# Nanobody designs against an O-methyltransferase

The target is an O-methyltransferase from the Bacteroidota/Chlorobiota group.

Target sequence: MSSSPTQVTEEIYQYLRKNFSSEDEFLRQLKLDAKEAGIPEICISEEQGKFLQFFLKSINAKYVLEIGSLAGYSAITMARALPEGGKLIAVEIFDKNARFIEKMAEKAGLADKIEVINADAKDFLADWKPEFELDFVFVDADKKGYKTYFELTTPHIRKGGVFAADNALGFGHIAEPNPKSEPGNVKAIQEMNQILKNSPLYDSCLVTVGDGMAMGIKL

Starting nanobody: EVQLVESGGGLVQPGGSLTLSCAASGFTGDIRIMAWYRQAPGKKRELVAGVYRFGFTKYMDSVKGRFTISRDNAKNSVYLQMNSLRAEDTAVYYCAARRTASTEESDYYWGQGTLVTVSS

Co-folded model of the target and the binder:
């Protein structure tokens, strides 16, 4: 028995990548194509992707919203875990990125599951009147926007649905009172973690997969 | 060959209602966005309302609460229910469709337009 958590060493990470990865040849090539297209942010790690697929299946998720899809790596990863008739809404502000995601979704055979919205997420959420509630929201966009995305998505999440904000470990700096590296982003993530922790609308935790995810179950 | 055919325009009194219809044909796949634009004389074409295939809608501010956009994905058709019409709604209304989420104008297909006149 251990009295403290096991550190994820490089060797353990390689074990996870070999044995518990959501990444296939298509997603590997997608990363290369995205880099060539000049899409700067890459993606969630392979074992984080596998966790997301596992988690979505465990809550019987059908309707997913992603804010900040970039190249569509996480969108495709999550959409592969959805049942027949499942829908993933991917909100992407940059026109080039939105086109890339649509192309990759078509190549992946997921065009009927993935809807790409080329819009500022604040504008989309302000006007959005869906006929369904969301089972899962994944936010991996501008960190300073996390609070706003949390507030705007909360009314659309069903009881028992989940809000998740990526990078909850703040690139390794989350525990620093005065972060030296990326202080604006780390402080915004620290604020989001506290907002979720203190929200009366959620039962929350921080999942230490990838760079961590702050996750809340809507009560 | 892609075609968008509008119908339902006409003359109506202030406070009245009209339904515009547009049928799209010739597309080789799903149409992601269908929309209505309008252009009054001497003005730039402006978005009135749009609808994504999964039901997200957007409206210009001046028509919110009065106009309702809807679509029938099986028929590739889009409808604009216009209620409480005002003189300022007088314009040529254009149906538009896109296969992509891109907002680039070159990705749009356009109808020929249908005239709506709101006048006493």
């Amino acid at each position: 028995m251990s009295s403290s958590p096991t550190q994820v060493t490089e060797e353990i990470y390689q074990y996870l990548r070999k044995n518990f990865s959501s990444e296939d040849e298509f997603l590997r090539q997608l990363k290369l194509d995205a880099k060539e297209a000049g899409i700067p942010e890459i993606c969630i790690s392979e074992e984080q992707g596998k966790f997301l697929q596992f988690f979505l299946k465990s809550i019987n998720a059908k309707y997913v919203l992603e804010i900040g899809s970039l190249a569509g790596y996480s969108a495709i990863t999550m959409a592969r875990a959805l049942p027949e008739g499942g829908k993933l809404i991917a909100v992407e502000i940059f026109d080039k990125n939105a086109r890339f995601i649509e192309k990759m979704a078509e190549k992946a055979g997921l065009a009927d599951k993935i809807e790409v919205i080329n819009a500022d997420a604040k504008d989309f959420l302000a006007d959005w009147k869906p006929e369904f509630e969301l089972d899962f929201v994944f936010v991996d966009a501008d960190k300073k926007g996390y609070k706003t995305y949390f507030e705007l998505t909360t009314p659309h999440i069903r009881k028992g649905g989940v809000f998740a904000a990526d990078n909850a470990l703040g690139f390794g700096h989350i525990a620093e009172p005065n972060p030296k590296s990326e202080p604006g982003n780390v402080k915004a993530i620290q604020e989001m973690n506290q907002i979720l922790k203190n929200s009366p609308l959620y039962d929350s935790c921080l999942v230490t997969v990838g760079d961590g995810m702050a996750m809340g179950i809507k009560l | 060959e892609v075609q968008l055919v509008e119908s339902g325009g006409g003359l109506v009194q202030p406070g009245g209602s009209l339904t515009l219809s547009c049928a799209a044909s010739g597309f080789t796949g799903d149409i992601r966005i269908m929309a209505w634009y309008r252009q009054a004389p001497g003005k730039k074409r402006e978005l009135v309302a749009g609808v994504y295939r999964f039901g997200f809608t957007k409206y210009m501010d001046s028509v919110k609460g009065r106009f309702t956009i809807s679509r029938d994905n099986a028929k590739n058709s889009v409808y604009l229910q216009m209620n409480s019409l005002r003189a300022e709604d007088t314009a040529v209304y254009y149906c538009a469709a896109r296969r992509t989420a891109s907002t680039e104008e070159s990705d749009y297909y356009w109808g020929q337009g249908t005239l709506v006149t709101v006048s006493s």

All structures and outcomes here are computed predictions, untested by experiment.

## 1. Positions 52 and 101

The first design changes nanobody tyrosine 52 to phenylalanine and alanine 101 to threonine (numbering is sequential). Tyr52 in CDR2 rests against target Glu115 and Ile117, while Ala101 in CDR3 touches target Val116 and hydrogen-bonds through its backbone to target Glu102.

Predicted affinity is lower, so the starting nanobody remains the parent. No reliable pose emerges, and either the lost hydroxyl or the added branching could be responsible.

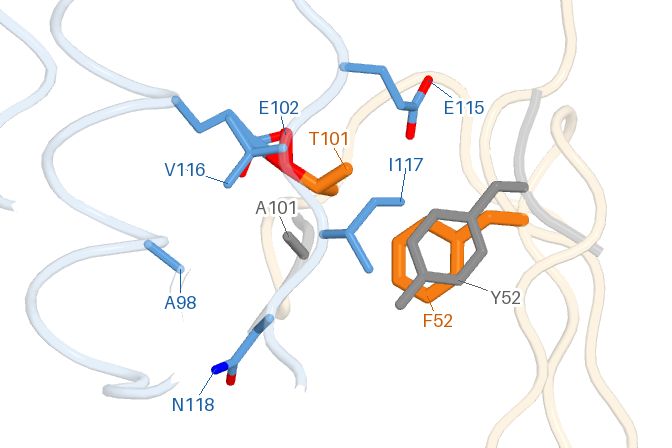
Tyrosine 52 to phenylalanine and alanine 101 to threonine, with old side chains gray, new ones orange, and target residues including Glu115 and Val116 blue. Dashes in these pictures mark polar contacts in a single prediction; the discussion ignores those that don't recur across predictions.

## 2. Positions 53 and 102

The replacements are arginine 53 to valine and serine 102 to tyrosine. In CDR2, Arg53 forms a salt bridge with target Glu115 and hydrogen-bonds to the target backbone at Ala111 and Ile114. CDR3's Ser102 hydrogen-bonds to target Arg99.

This design is predicted to bind more weakly. Its placement is uncertain, but valine cannot reproduce arginine's side-chain bonds.

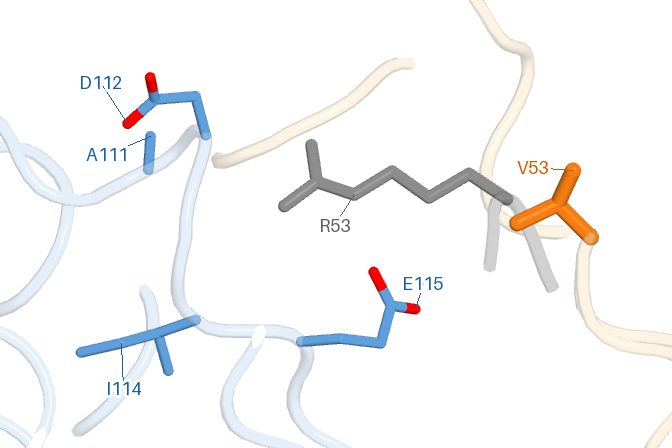
Arginine 53 to valine, beside target Ala111, Ile114 and Glu115.

## 3. Positions 53 and 54

Arginine 53 to tyrosine comes with phenylalanine 54 to tyrosine. Both original residues contact target Glu115, and Phe54 also lies against target Lys87 and Lys113.

Predicted affinity falls. Losing Arg53's bonds is a plausible cause, though the model offers no dependable geometry and neither replacement is isolated.

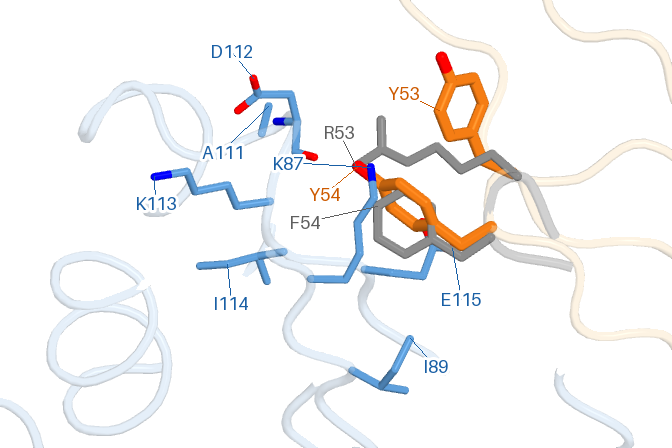
Arginine 53 and phenylalanine 54 to tyrosine, overlaid on the parent's pose near target Lys87, Lys113 and Glu115.

## 4. Position 100

This design changes threonine 100 to tyrosine in CDR3, where the threonine only grazes target Glu102.

It is predicted to bind more tightly and becomes the parent. Tyr100 packs against target Glu102, and binder Phe54 gains a backbone hydrogen bond to target Glu115. The ring probably covers surface that threonine hardly reaches.

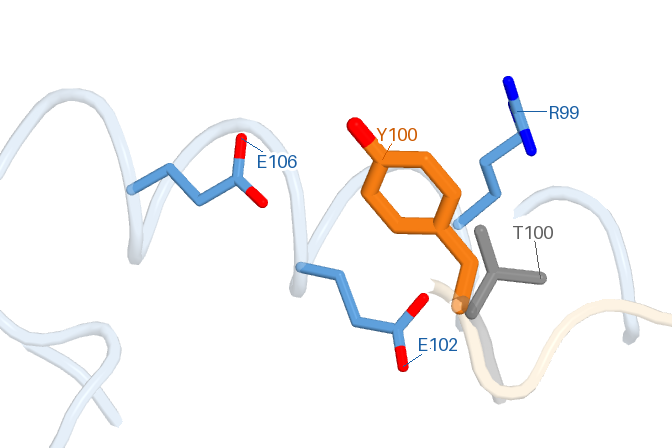
Threonine 100 to tyrosine, near target Arg99, Glu102 and Glu106.

## 5. Positions 52 and 102

Next come tyrosine 52 to lysine and serine 102 to methionine. Tyr52 covers target Glu115 and Ile117, while Ser102 now just brushes target Arg99.

Predicted affinity is much lower. No trustworthy pose is available to show which replacement does the damage.

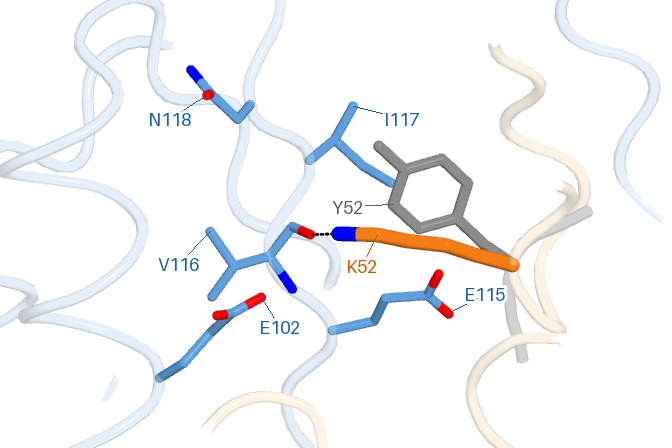
Tyrosine 52 to lysine, near target Glu102, Glu115 and Ile117.

## 6. Position 52

Tyrosine 52 to lysine is now made alone, removing the ring from target Glu115 and Ile117.

The design is predicted to bind much more weakly, so this replacement suffices for a large loss. The pose is unresolved, but a possible charge pair with target Glu115 seems a poor substitute for aromatic packing.

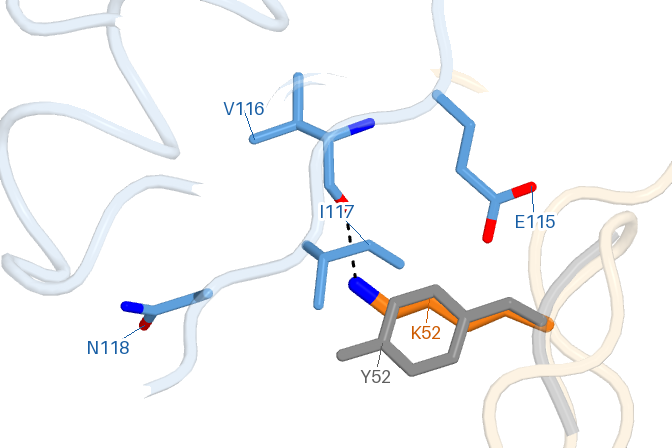
Tyrosine 52 to lysine, beside target Glu115 through Asn118.

## 7. Position 102

The single replacement is serine 102 to tyrosine, at the light contact with target Arg99.

Predicted affinity drops sharply, and the model cannot place the nanobody with confidence. Every design with a larger residue here loses, which suggests limited room.

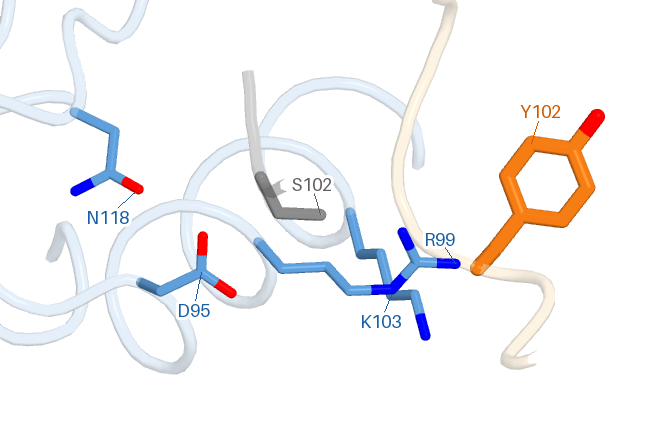
Serine 102 to tyrosine, overlaid on the parent's pose near target Asp95 and Arg99.

## 8. Position 54

Here the change is phenylalanine 54 to lysine. Phe54 lies across target Lys87, Lys113, Ile114 and Glu115.

Binding is predicted to be much weaker. No convincing pose results, but lysine would likely sacrifice ring packing while bringing positive charge near two target lysines.

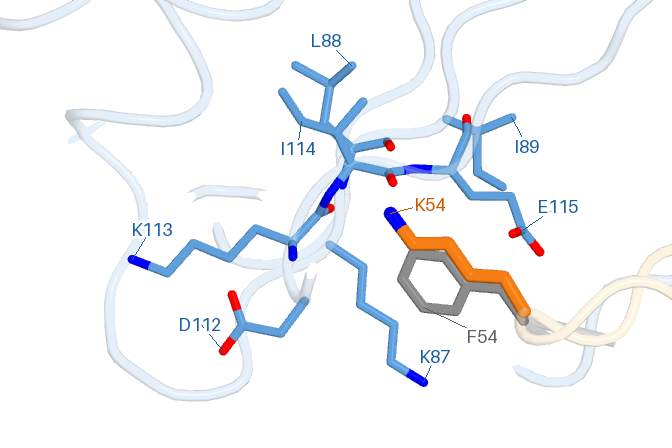
Phenylalanine 54 to lysine, overlaid on the parent's pose near target Lys87 and Lys113.

## 9. Positions 56 and 100

Phenylalanine 56 to tyrosine is paired with tyrosine 100 to proline. Phe56 in CDR2 meets target Ile117, Phe124 and Trp128, and Tyr100 rests on target Glu102.

Predicted affinity is lower. Tyr56 keeps the same partners, and Pro100 touches target Glu106. Binder Arg98 pairs with target Glu102 but nears the like-charged target Arg99. Binder Arg53, Phe54 and Ala101 each lose a backbone hydrogen bond, perhaps because proline reshapes CDR3 and shifts the fit.

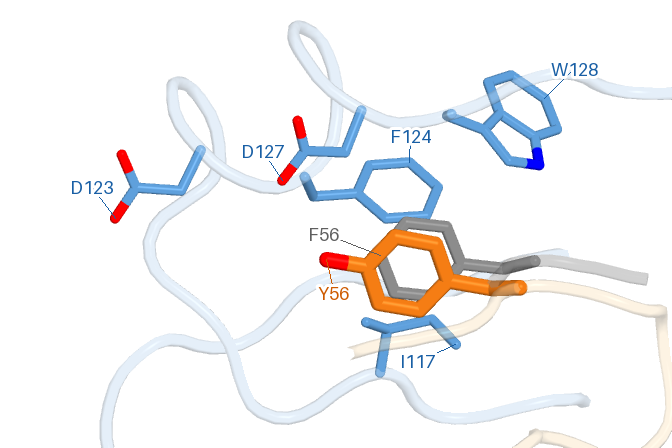
Phenylalanine 56 to tyrosine, beside target Ile117, Phe124 and Trp128.

## 10. Positions 30 and 106

The replacements are aspartate 30 to isoleucine in CDR1 and serine 106 to lysine in CDR3. Neither original residue contacts the target consistently.

Predicted affinity is much higher, and both replacements carry forward. Ile30 meets target Ala111, while binder Phe56 and Tyr100 gain contacts with target Asp127 and Lys103, respectively. Lys106 sits near target Arg99, which should repel it. Hydrophobic contact at position 30 is an appealing explanation, but the two contributions cannot be separated.

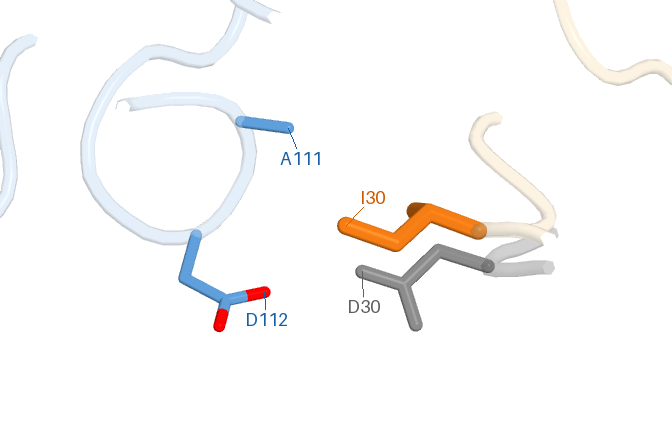
Aspartate 30 to isoleucine, near target Ala111 and Asp112.

## 11. Positions 56 and 98

Phenylalanine 56 to tyrosine now accompanies arginine 98 to serine. Phe56 touches target Ile117, Phe124, Asp127 and Trp128, whereas CDR3's Arg98 has no lasting target partner.

This design is predicted to bind more tightly and takes over as parent. Tyr56 retains the three hydrophobic partners, and Ser98 makes no consistent contact. Binder Arg53 regains its salt bridge to target Glu115, and binder Ala101 its packing against target Val116. However, binder Tyr100 leaves target Glu102 and Lys103, and binder Ser102 loses a hydrogen bond to target Arg99. These mixed shifts do not clearly explain the gain.

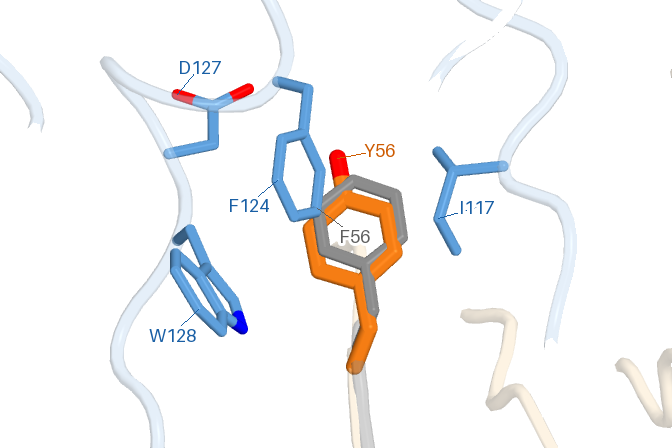
Phenylalanine 56 to tyrosine, among target Ile117, Phe124, Asp127 and Trp128.

## 12. Position 100

The replacement is tyrosine 100 to glutamate. In this parent, the ring leans on target Arg99.

Predicted affinity goes down. Glu100 forms a salt bridge with target Arg99 but also approaches target Glu102, so repulsion and lost packing may outweigh the new pair.

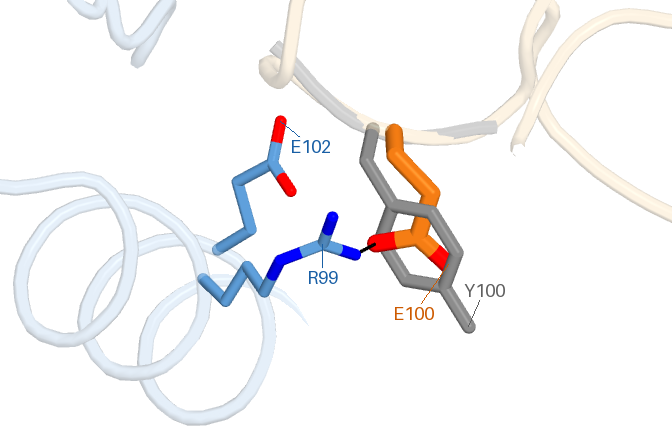
Tyrosine 100 to glutamate, near target Arg99 and Glu102.

## 13. Position 100

Tyrosine 100 to threonine exchanges the ring on target Arg99 for the starting residue.

The reversion is predicted to bind more weakly. Thr100 only skims target Arg99 and Glu102, and although other contacts form, binder Arg53 loses its salt bridge and its bond to target Ile114. This supports a role for the ring's broad surface.

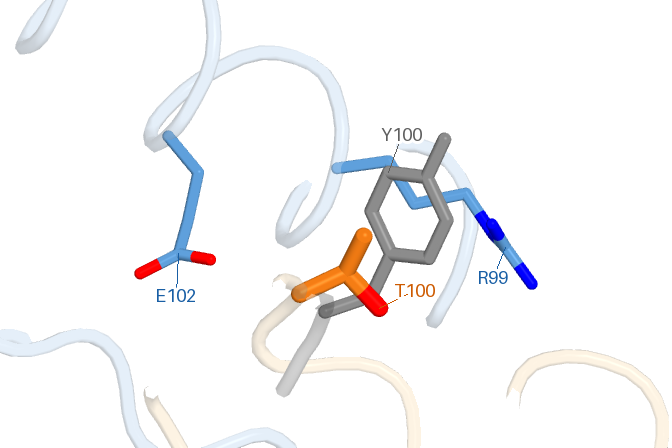
Tyrosine 100 to threonine, near target Arg99 and Glu102.

## 14. Positions 100 and 106

Tyrosine 100 to threonine is combined with lysine 106 to serine, replacing two neighbors of target Arg99.

Predicted affinity is again below the parent's. Ser106 makes no stable contact, Thr100 scarcely reaches target Glu102, and binder Arg53 loses its salt bridge. Relieving the like-charge approach apparently cannot make up for losing the ring.

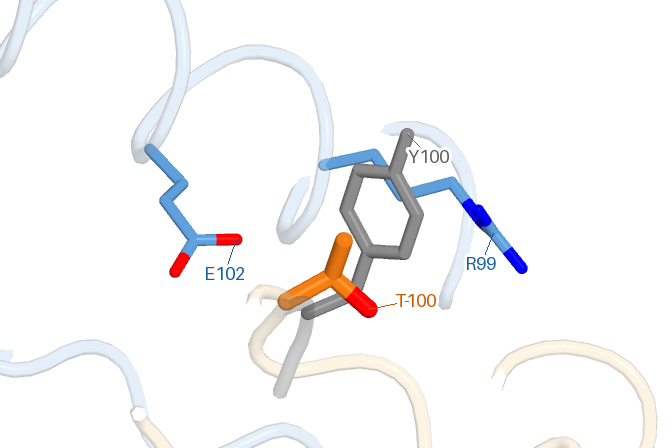
Tyrosine 100 to threonine, beside target Arg99 and Glu102.

## 15. Positions 30 and 53

This design changes isoleucine 30 to arginine and arginine 53 to threonine. Ile30 rests on target Ala111, while Arg53 bonds to target Ala111, Ile114 and Glu115.

It is predicted to bind much more weakly. Arg30 takes over bonds to target Ala111 and Glu115, but Thr53 hardly reaches that glutamate, and binder Tyr100 leaves target Arg99. An arginine supplied from CDR1 seems unable to replace both original residues.

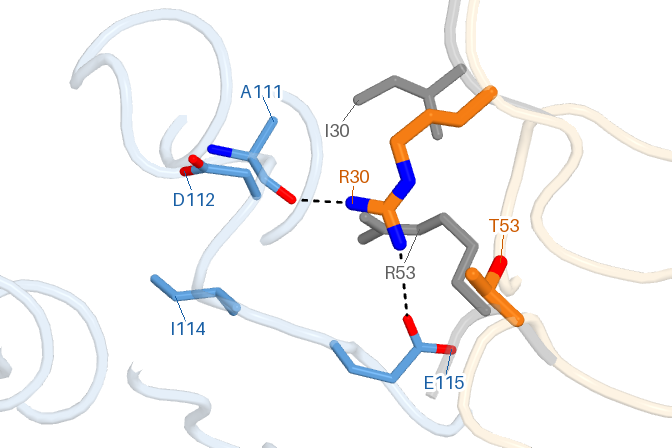
Isoleucine 30 to arginine and arginine 53 to threonine, near target Ala111, Ile114 and Glu115.

## What the predictions favor

Design 11 is the best overall, carrying Ile30, Tyr56, Ser98, Tyr100 and Lys106. Its predicted affinity is much higher than the starting nanobody's, and its interface is modelled with moderate confidence.

Final sequence: EVQLVESGGGLVQPGGSLTLSCAASGFTGIIRIMAWYRQAPGKKRELVAGVYRFGYTKYMDSVKGRFTISRDNAKNSVYLQMNSLRAEDTAVYYCAASRYASTEEKDYYWGQGTLVTVSS

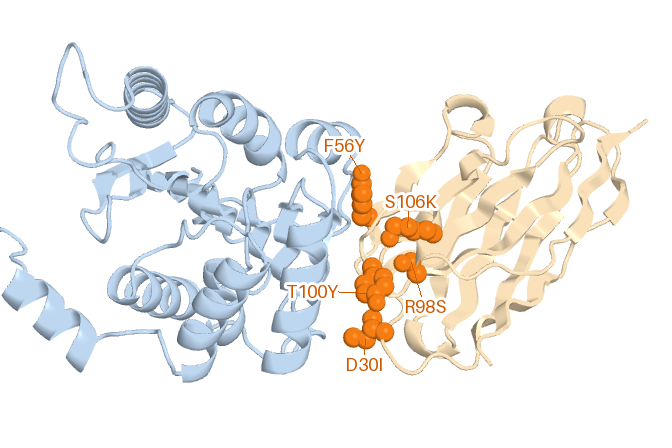
The final complex, with the target pale blue, the nanobody pale orange and the replaced side chains as orange spheres.

The predictions favor a CDR2 that covers the target strand from Ile114 to Ile117. The binder does this with aromatic rings at 52 and 54, arginine at 53 bonding to the target's backbone and Glu115, and a ring at 56 against target Phe124 and Trp128.

In CDR3, they favor tyrosine at 100 against the target helix bearing Arg99 and Glu102, followed by small residues, with firmer evidence at 102 than at 101. Binder Arg32 and Asp107 form salt bridges to that helix but are never varied. Ile30 with Lys106, and Tyr56 with Ser98, are supported only as pairs.

The changes to avoid, on these predictions, are lysine at 52 or 54, bulk at 102, loss of the ring at 100 and probably loss of Arg53, although that residue is never replaced alone.